# Fitting a nanobody to a quinol monooxygenase

The surface this nanobody covers is a patch where helices meet strands on a putative quinol monooxygenase from Phaeobacter. It mixes oily side chains, including leucine, methionine and phenylalanine, with polar threonines and acidic glutamates. Every structure and every effect on binding described here is a computer prediction, not a measurement.

The target sequence: MQEAIIVTIKPIRETREAIISMLKEMIRKTQDFPGCLTARFLDSQDRKELVIFQVWDSSEALEAYLTWRAERGDFMQINDYIEEEQVFRTYSVLV

The starting nanobody: DVQLVESGGGLVQPGGSLRLSCAASESLSRIYLMAWYRQGPGEQRELVAVIGRGGRSTYADSVKGRFTISRDNAKNMVYLLMSNLRPEDTAVYYCNRLGPGPWGQGTQVTVSS

A model of the two together, with the target as the first chain:
Amino acid sequence: MQEAIIVTIKPIRETREAIISMLKEMIRKTQDFPGCLTARFLDSQDRKELVIFQVWDSSEALEAYLTWRAERGDFMQINDYIEEEQVFRTYSVLV
Amino acid sequence: DVQLVESGGGLVQPGGSLRLSCAASESLSRIYLMAWYRQGPGEQRELVAVIGRGGRSTYADSVKGRFTISRDNAKNMVYLLMSNLRPEDTAVYYCNRLGPGPWGQGTQVTVSS
């Protein structure tokens, strides 16, 4: 079953451009990871919230991807650039 | 907001064992990865173990074979069973769902003769 993940990030204003640049590079790599169907990086209209939206061909593929990011230290790397905790939510794709 | 409360730390002799517990304020179901991290004196926080919703686990090389991560999704609990502890395992241990935060206060593990 296809799985979606939505990650919401509230960037620190003073370093917003740095985290955007960093996440753009990471999301480009995500698009090529086995099982990734879609990966998009979005900005809110008021520029206070960043959203990562991904669809995966299976929960196993998403799990492998997230484990790979964790092993690299990538989640810890962005910690200094956010005001609040990152919110992760997963969904089963219905259509 | 998910709140995560770590417990089970303490003072233990080298070669000893401890089981750490992590209680979550809401369901751990589905695809979220849960992890244990640790931070030793003067060190950066490092990943120790990861467990997926289906129970697949991954370990840092330094703890492989000695530590076991497990999760009970029905009870919203994550565990870290630590065996054959060494002085270099001394750290504050944190559980987290995979991401930069939030961090709880952690639980101190001290391995000392």
């Amino acid at each position: 079953m296809q799985e979606a993940i939505i990650v919401t990030i509230k960037p620190i204003r003073e370093t917003r451009e740095a985290i955007i640049s960093m996440l753009k590079e990471m999301i480009r790599k995500t698009q090529d990871f086995p099982g990734c169907l879609t990966a998009r990086f979005l900005d809110s209209q008021d520029r206070k919230e960043l959203v990562i939206f991904q669809v995966w061909d299976s929960s196993e593929a998403l799990e492998a991807y997230l484990t790979w990011r964790a092993e690299r230290g990538d989640f810890m790397q962005i910690n200094d650039y956010i005001e609040e905790e990152q919110v992760f939510r997963t969904y089963s794709v219905l259509v | 907001d998910v709140q995560l409360v770590e417990s089970g730390g303490g003072l233990v002799q080298p070669g000893g064992s401890l089981r750490l517990s992590c209680a979550a304020s809401e369901s751990l179901s589905r695809i979220y990865l849960m992890a244990w991290y640790r931070q030793g004196p003067g060190e950066q926080r490092e990943l120790v173990a990861v467990i997926g919703r289906g129970g697949r686990s991954t370990y840092a090389d330094s703890v492989k074979g000695r530590f076991t991560i497990s999760r009970d999704n029905a009870k919203n609990m994550v565990y870290l069973l630590m065996s054959n502890l060494r002085p270099e395992d001394t750290a504050v241990y944190y559980c987290n769902r995979l991401g930069p935060g939030p961090w709880g206060q952690g639980t101190q593990v001290t391995v000392s003769s």

Residues are numbered sequentially along each chain, not by an antibody scheme. Mutations are always in the binder, and each design is built from and compared with the best so far, called the working design.

## The binding loops: CDR1, CDR2 and CDR3

What does R53→Q + G99→P do to the starting nanobody? The modelled interface improves, and this becomes the working design. The original cannot be placed reliably on the target, but now P99 in CDR3 rests against target I5, L66, F75 and F88, while Q53 in CDR2 only grazes target E63. Proline may help by stiffening the loop and adding nonpolar surface, though neither mutation is tested alone.

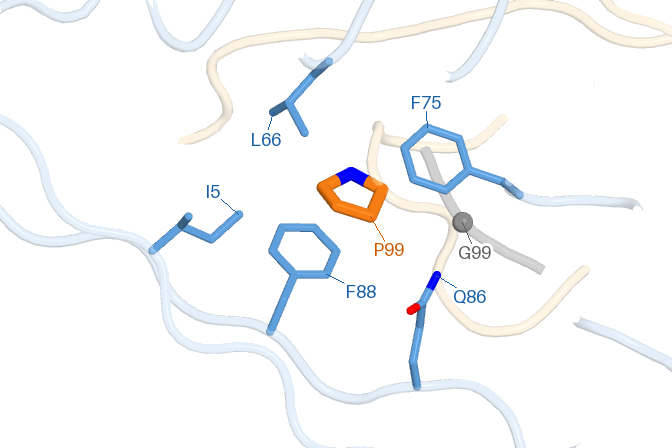
G99→P beside target I5, L66, F75, Q86 and F88, with the old side chain gray, the new one orange and target residues blue. Throughout, dashed lines are the polar contacts of just the one model drawn; only those that persist from model to model count as bonds in the text.

How does Y32→T + L98→P + P99→R fare? Predicted binding is greatly reduced, and no dependable pose remains. Binder Y32 had hydrogen-bonded to target E3, L98 had lain against target A70 and F75, and P99 had occupied a hydrophobic patch. A charged arginine plausibly suits that patch poorly.

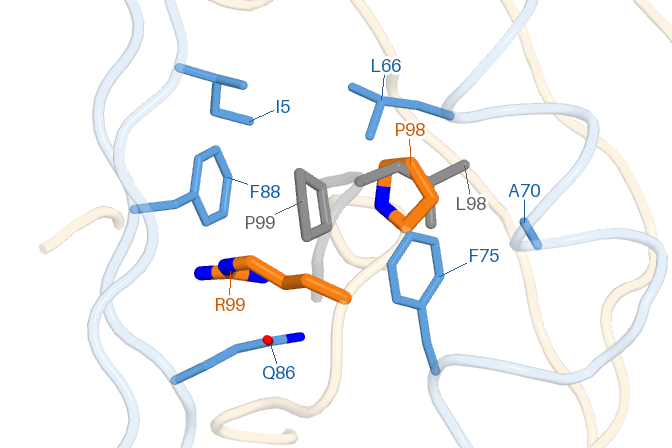
P99→R and L98→P, with target L66, A70, F75 and F88.

And T58→I + R97→F + P102→Y? The combination is predicted to be deleterious. Binder position 58 keeps its contact with target T67 and adds E71, while 97 stays against target F88 and 102 against target E85. These contacts do not explain the decline.

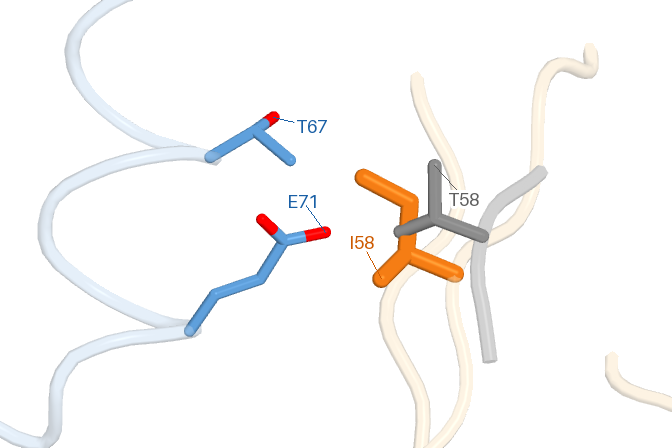
T58→I beside target T67 and E71.

What comes of Y32→I + G101→V? Predicted binding is improved, and both mutations are carried forward. The binder shifts: Y32 had reached target E3, S59, L62, E63 and T90, whereas the smaller I32 sits against F88 and T90. V101 makes only glancing contact. Binder R56 and R97 gain salt bridges to target E63 and E85 respectively, which may outweigh the framework packing lost at target M76.

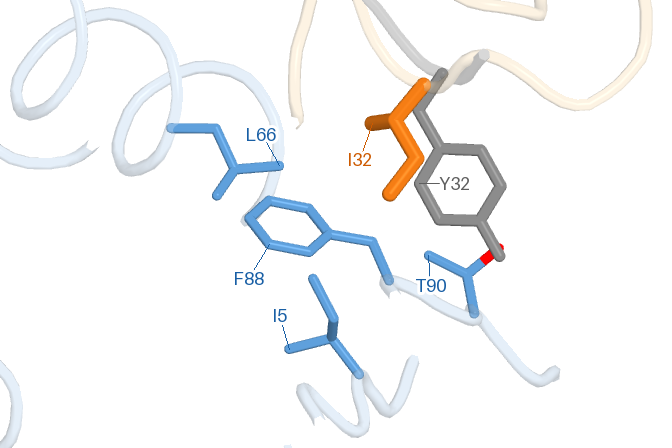
Y32→I among target I5, L66, F88 and T90.

## The helical face around target L66 and F75

What happens with L33→F + R97→E + L98→F? The modelled interface deteriorates sharply, leaving the binder's placement uncertain. Both leucines had touched target L66, with L98 also reaching F75 and F88. Aromatic rings may crowd that space, and E97 puts a negative charge where arginine had paired with target E85.

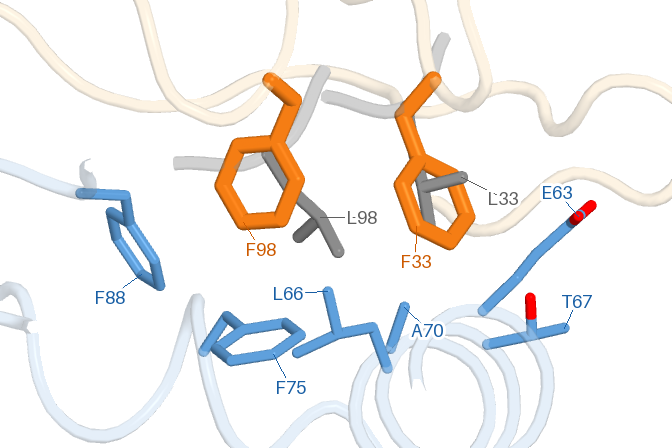
L98→F and L33→F, with target L66, A70, F75 and F88.

Does L33→Y + Q53→H + L98→V suit this face? It is predicted to be strongly deleterious, with no convincing pose. Binder Q53 had only skimmed target E63 and T90, so the leucines look like the greater loss. Tyrosine may be too bulky beside target L66, and valine too short to span L66, F75 and F88.

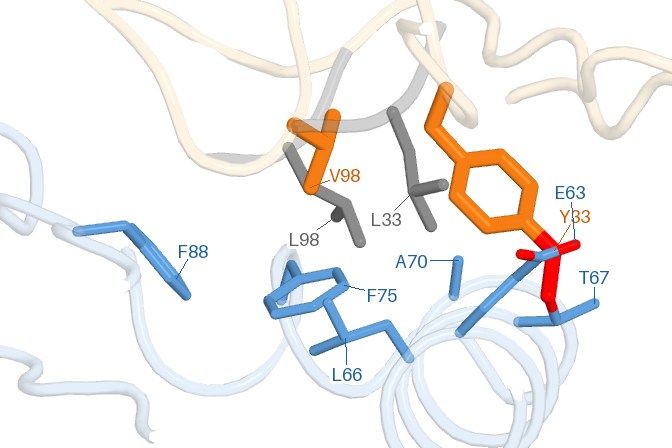
L33→Y and L98→V near target E63, L66, F75 and F88.

What is the effect of T58→K + P100→D? Predicted binding is reduced. K58 gains a salt bridge to target E71, where threonine had no lasting contact. However, P100 had packed against target F75 and M76 and made a backbone hydrogen bond to N79, and D100 keeps only F75. Binder L98 also loses target L66, so the new charge pair apparently fails to cover the cost.

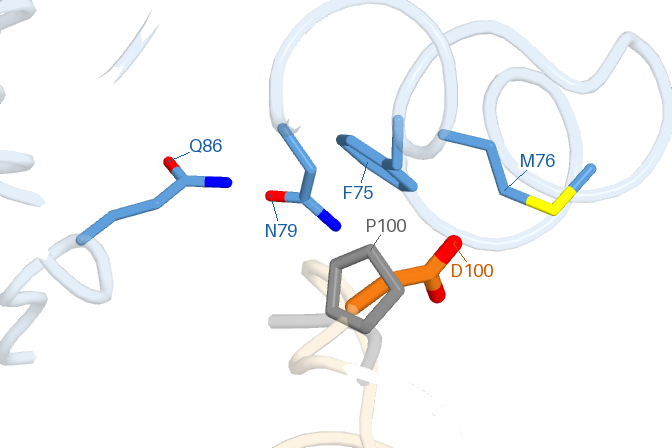
P100→D beside target F75, M76, N79 and Q86.

Can isomers stand in for the leucines, as in L33→I + L98→I? The modelled interface deteriorates severely. I33 adds target E63 to its contact with L66, I98 trades target F88 for A70, and the pose shifts, breaking the salt bridge from binder R97 to target E85. Isoleucine branches closer to the backbone than leucine, which suggests that shape matters here as well as hydrophobicity.

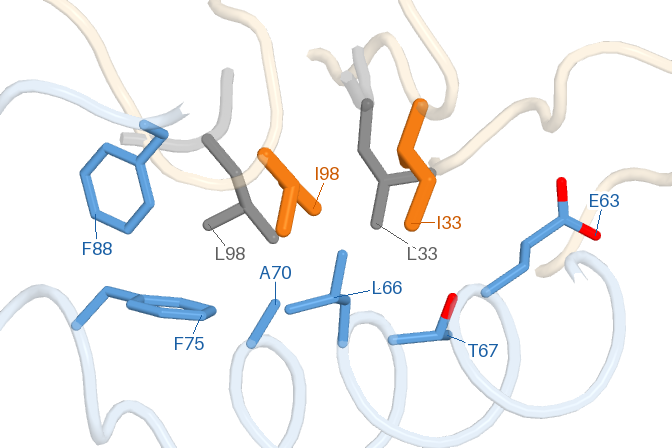
L98→I and L33→I, with target E63, L66, A70, F75 and F88.

## Between the helices and the strands

Where does R56→Y + P99→L + P100→F lead? Predicted binding is much reduced, and the binder finds no settled position. Tyrosine cannot reproduce R56's salt bridge to target E63. The prolines had covered target E85, Q86 and F88 on one side and F75 and M76 on the other, and larger, more flexible residues may not hold that loop shape.

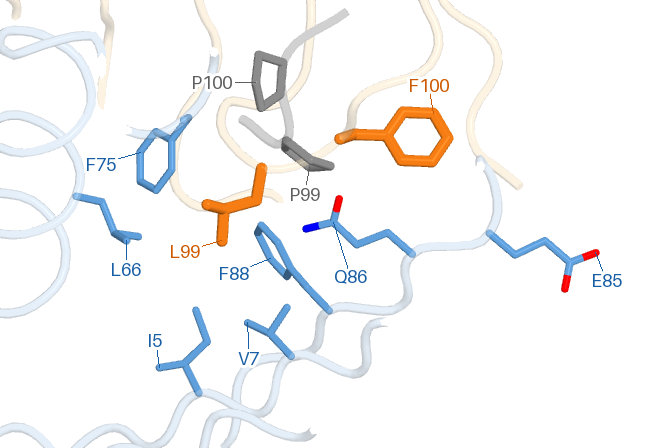
P99→L and P100→F near target F75, E85, Q86 and F88.

How about N96→Y + R97→H + P100→I? This set is predicted to be highly deleterious. Y96 reaches target F75, where asparagine had only brushed M76, but H97 loses the salt bridge to target E85. I100 touches target F75 and N79 without proline's M76 contact or backbone hydrogen bond. The added bulk seems a poor exchange for those polar interactions.

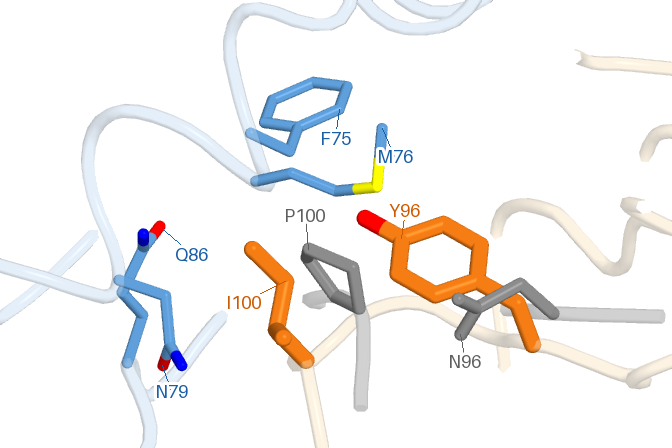
P100→I and N96→Y beside target F75, M76, N79 and Q86.

What does I32→F + P99→S change? The modelled interface deteriorates markedly. F32 spreads over target L62, E63, L66 and T90 but leaves F88, and S99 loses F88 too, merely skirting E85 and Q86. Neighboring binder P100 also lets go of target F75, M76 and N79, consistent with proline at 99 supporting the loop around it.

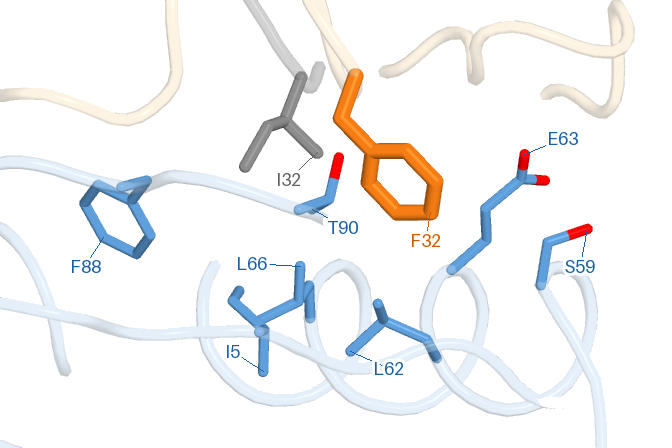
I32→F among target L62, E63, L66, F88 and T90.

Is there room for L33→F + V50→W? Predicted binding is greatly reduced, and no reliable pose emerges. Binder L33 had rested on target L66, and V50 had lightly touched target T67. A light contact need not mean spare room, and the rings may be too large to fit against the helix.

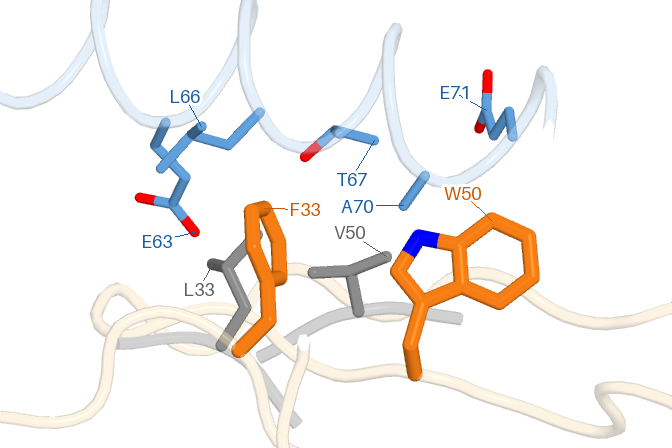
L33→F and V50→W, with target L66, T67, A70 and E71.

What follows from N96→L + L98→Y? The pair is predicted to be strongly deleterious. L96 finds no stable partner, losing even asparagine's faint contact with target M76. Y98 keeps target F75 but exchanges L66 and F88 for A70. As with isoleucine, the residue at 98 no longer links helix to strand, which may contribute to the loss.

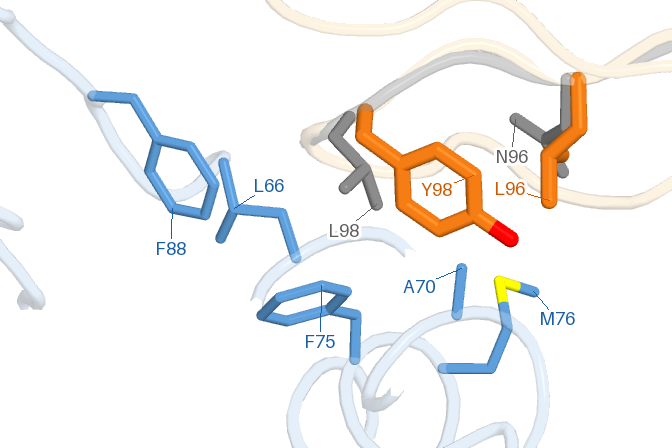
L98→Y and N96→L near target L66, A70, F75, M76 and F88.

## Around target E85, Q86 and F88

How does I32→Y + P99→E turn out? The modelled interface deteriorates badly, to the point that the pose is unresolved. Both outgoing residues had contacted target F88. Tyrosine at 32 allowed a defined pose earlier, so suspicion leans toward E99, which brings a negative charge to a position that lay against target E85.

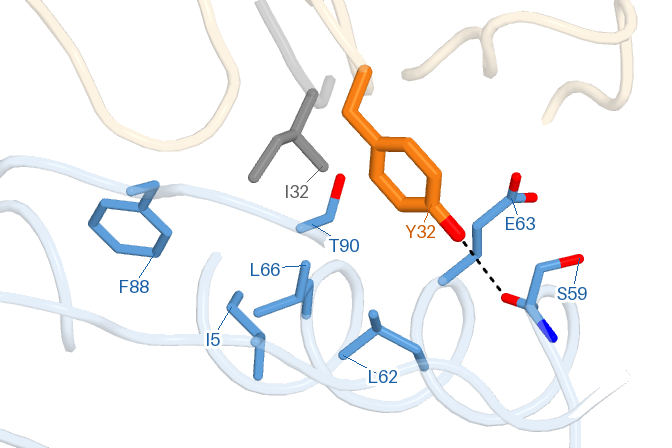
I32→Y beside target L62, E63, L66, F88 and T90.

What about L98→I + P99→A + P100→G? Predicted binding is reduced. I98 contacts target A70 and F75 but loses L66 and F88, while A99 sits against target F75 and F88. G100 gives up target F75, M76 and N79 for a passing touch of E85. Removing both prolines probably loosens CDR3.

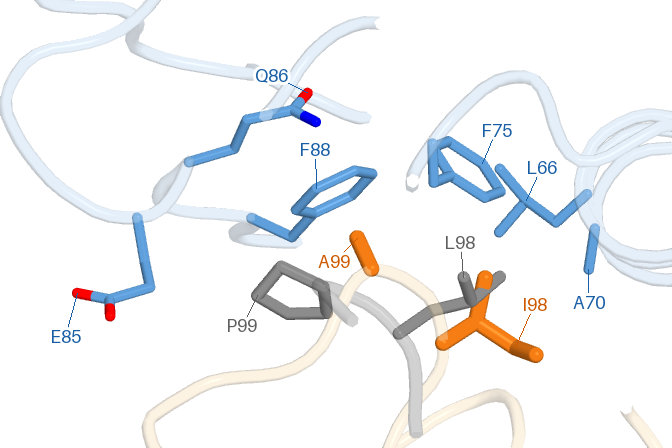
P99→A and L98→I, with target A70, F75, E85, Q86 and F88.

Does the site accommodate I32→Y + L98→D? The mutations are predicted to be severely deleterious, and the binder cannot be positioned with confidence. I32 had lain against target F88 and T90, and L98 among target L66, F75 and F88. Burying aspartate in such oily surroundings would be costly, since it must shed water without gaining a charged partner.

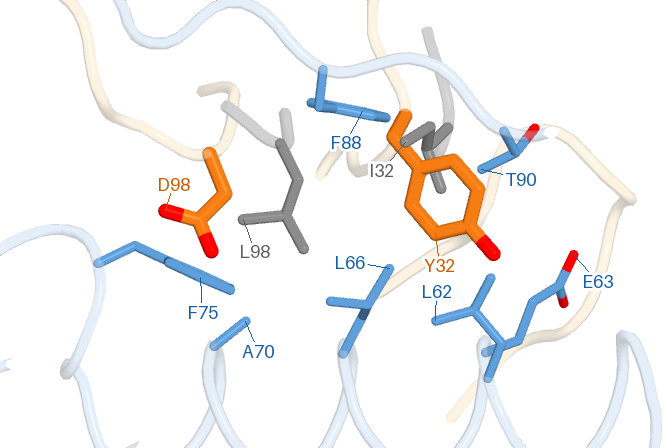
I32→Y and L98→D near target L66, F75, F88 and T90.

What do the branched side chains of R97→I + P99→V bring? Predicted binding is sharply reduced, with no clear pose. Isoleucine cannot replace R97's salt bridge to target E85. Valine is close to proline in size but lacks the ring that may hold the loop against target E85, Q86 and F88.

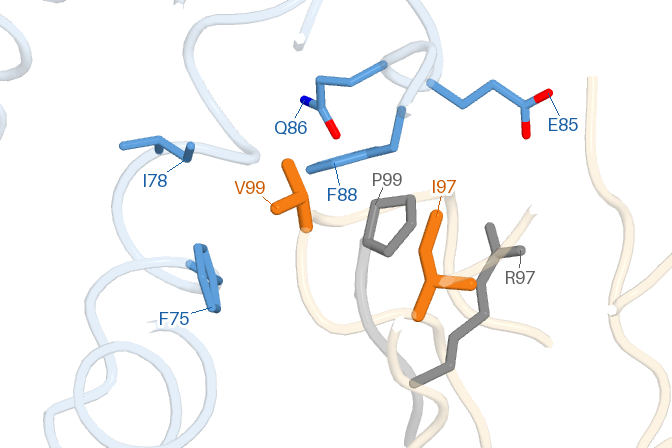
P99→V and R97→I beside target F75, E85, Q86 and F88.

## CDR2 and the far side of CDR3

What results from G54→S + P100→D + P102→K? The modelled interface improves greatly, and all three mutations enter the working design. Where glycine had no steady partner, S54 hydrogen-bonds to target E63 through both backbone and side chain. The pose shifts, position 100 moves from target F75, M76 and N79 to Q86 and F88, and K102, like the proline before it, makes no lasting contact.

Elsewhere, binder I32 leaves target F88 and gains L62 and E63, binder Y37 regains target M76, and binder R56 loses its salt bridge. S54 is a tempting explanation, but no design isolates it. P100→D also appeared in a design that lost ground, so its value may depend on the accompanying mutations.

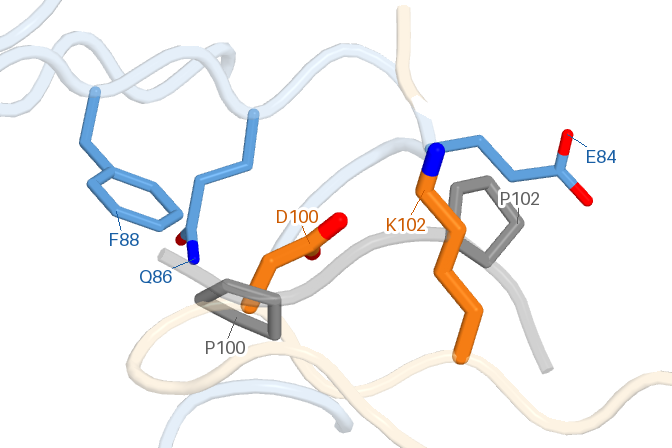
P100→D and P102→K, with target E84, Q86 and F88.

How does this pose respond to L98→K + K102→H? Predicted binding is reduced. K98 still lies against target F75, and H102 newly contacts target E84 and E85, hydrogen-bonding to the backbone of E84. However, binder I32, D100 and W103 lose target T90, Q86 and M76 respectively. Those losses, or a charge beside F75, may outweigh the gains.

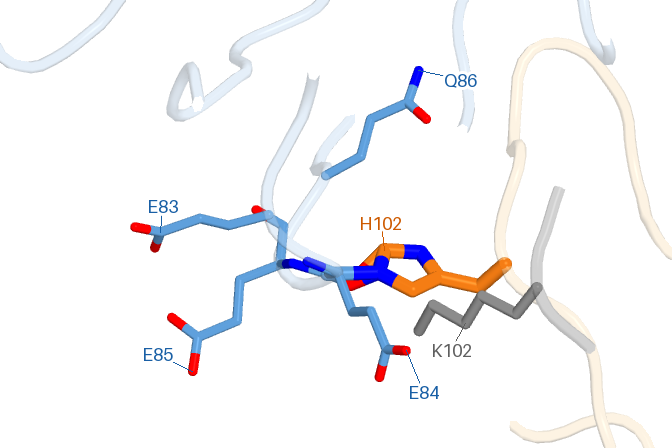
K102→H beside target E83, E84, E85 and Q86.

## The whole interface

The best design overall carries Y32→I + R53→Q + G54→S + G99→P + P100→D + G101→V + P102→K. Its interface is modelled with confidence, and its predicted binding is greatly improved over the start.

Its sequence: DVQLVESGGGLVQPGGSLRLSCAASESLSRIILMAWYRQGPGEQRELVAVIGQSGRSTYADSVKGRFTISRDNAKNMVYLLMSNLRPEDTAVYYCNRLPDVKWGQGTQVTVSS

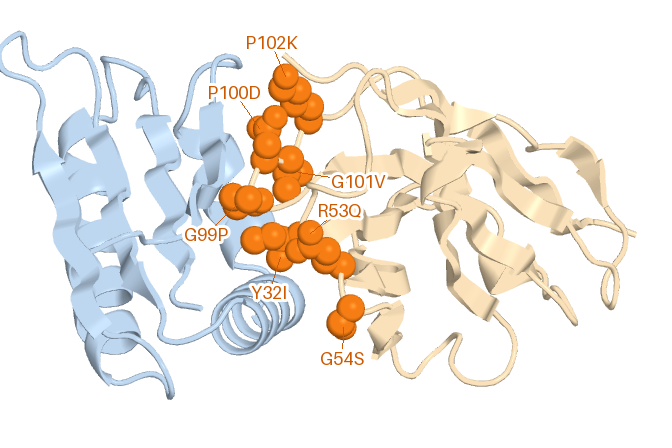
The final complex, with the target pale blue, the binder pale orange and side chains that differ from the start as orange spheres.

The predictions favor a compact hydrophobic center over target L66, F75 and F88. Binder I32 and L33 cover target L66, binder L98, P99 and V101 meet target F75, and binder R97, P99 and D100 lie against target F88. The framework extends this packing, with aromatic Y37 and W103 on target M76 and L47 on target A70 and E71.

Around that center, they favor hydrogen bonds: the small hydroxyl side chains of binder S54 and T58 pair with target E63 and E71 respectively, while backbone bonds link binder Q53 to target E63 and binder P99 to target Q86.

They also favor keeping leucine at binder positions 33 and 98, arginine at 97 and proline at 99. Every design that replaces one of these fares worse, although always alongside other mutations. The changes to avoid, as far as the predictions show, are aromatic bulk or branching near the backbone at 33 and 98, charge at 98 and 99, and loss of the rigid ring at 99.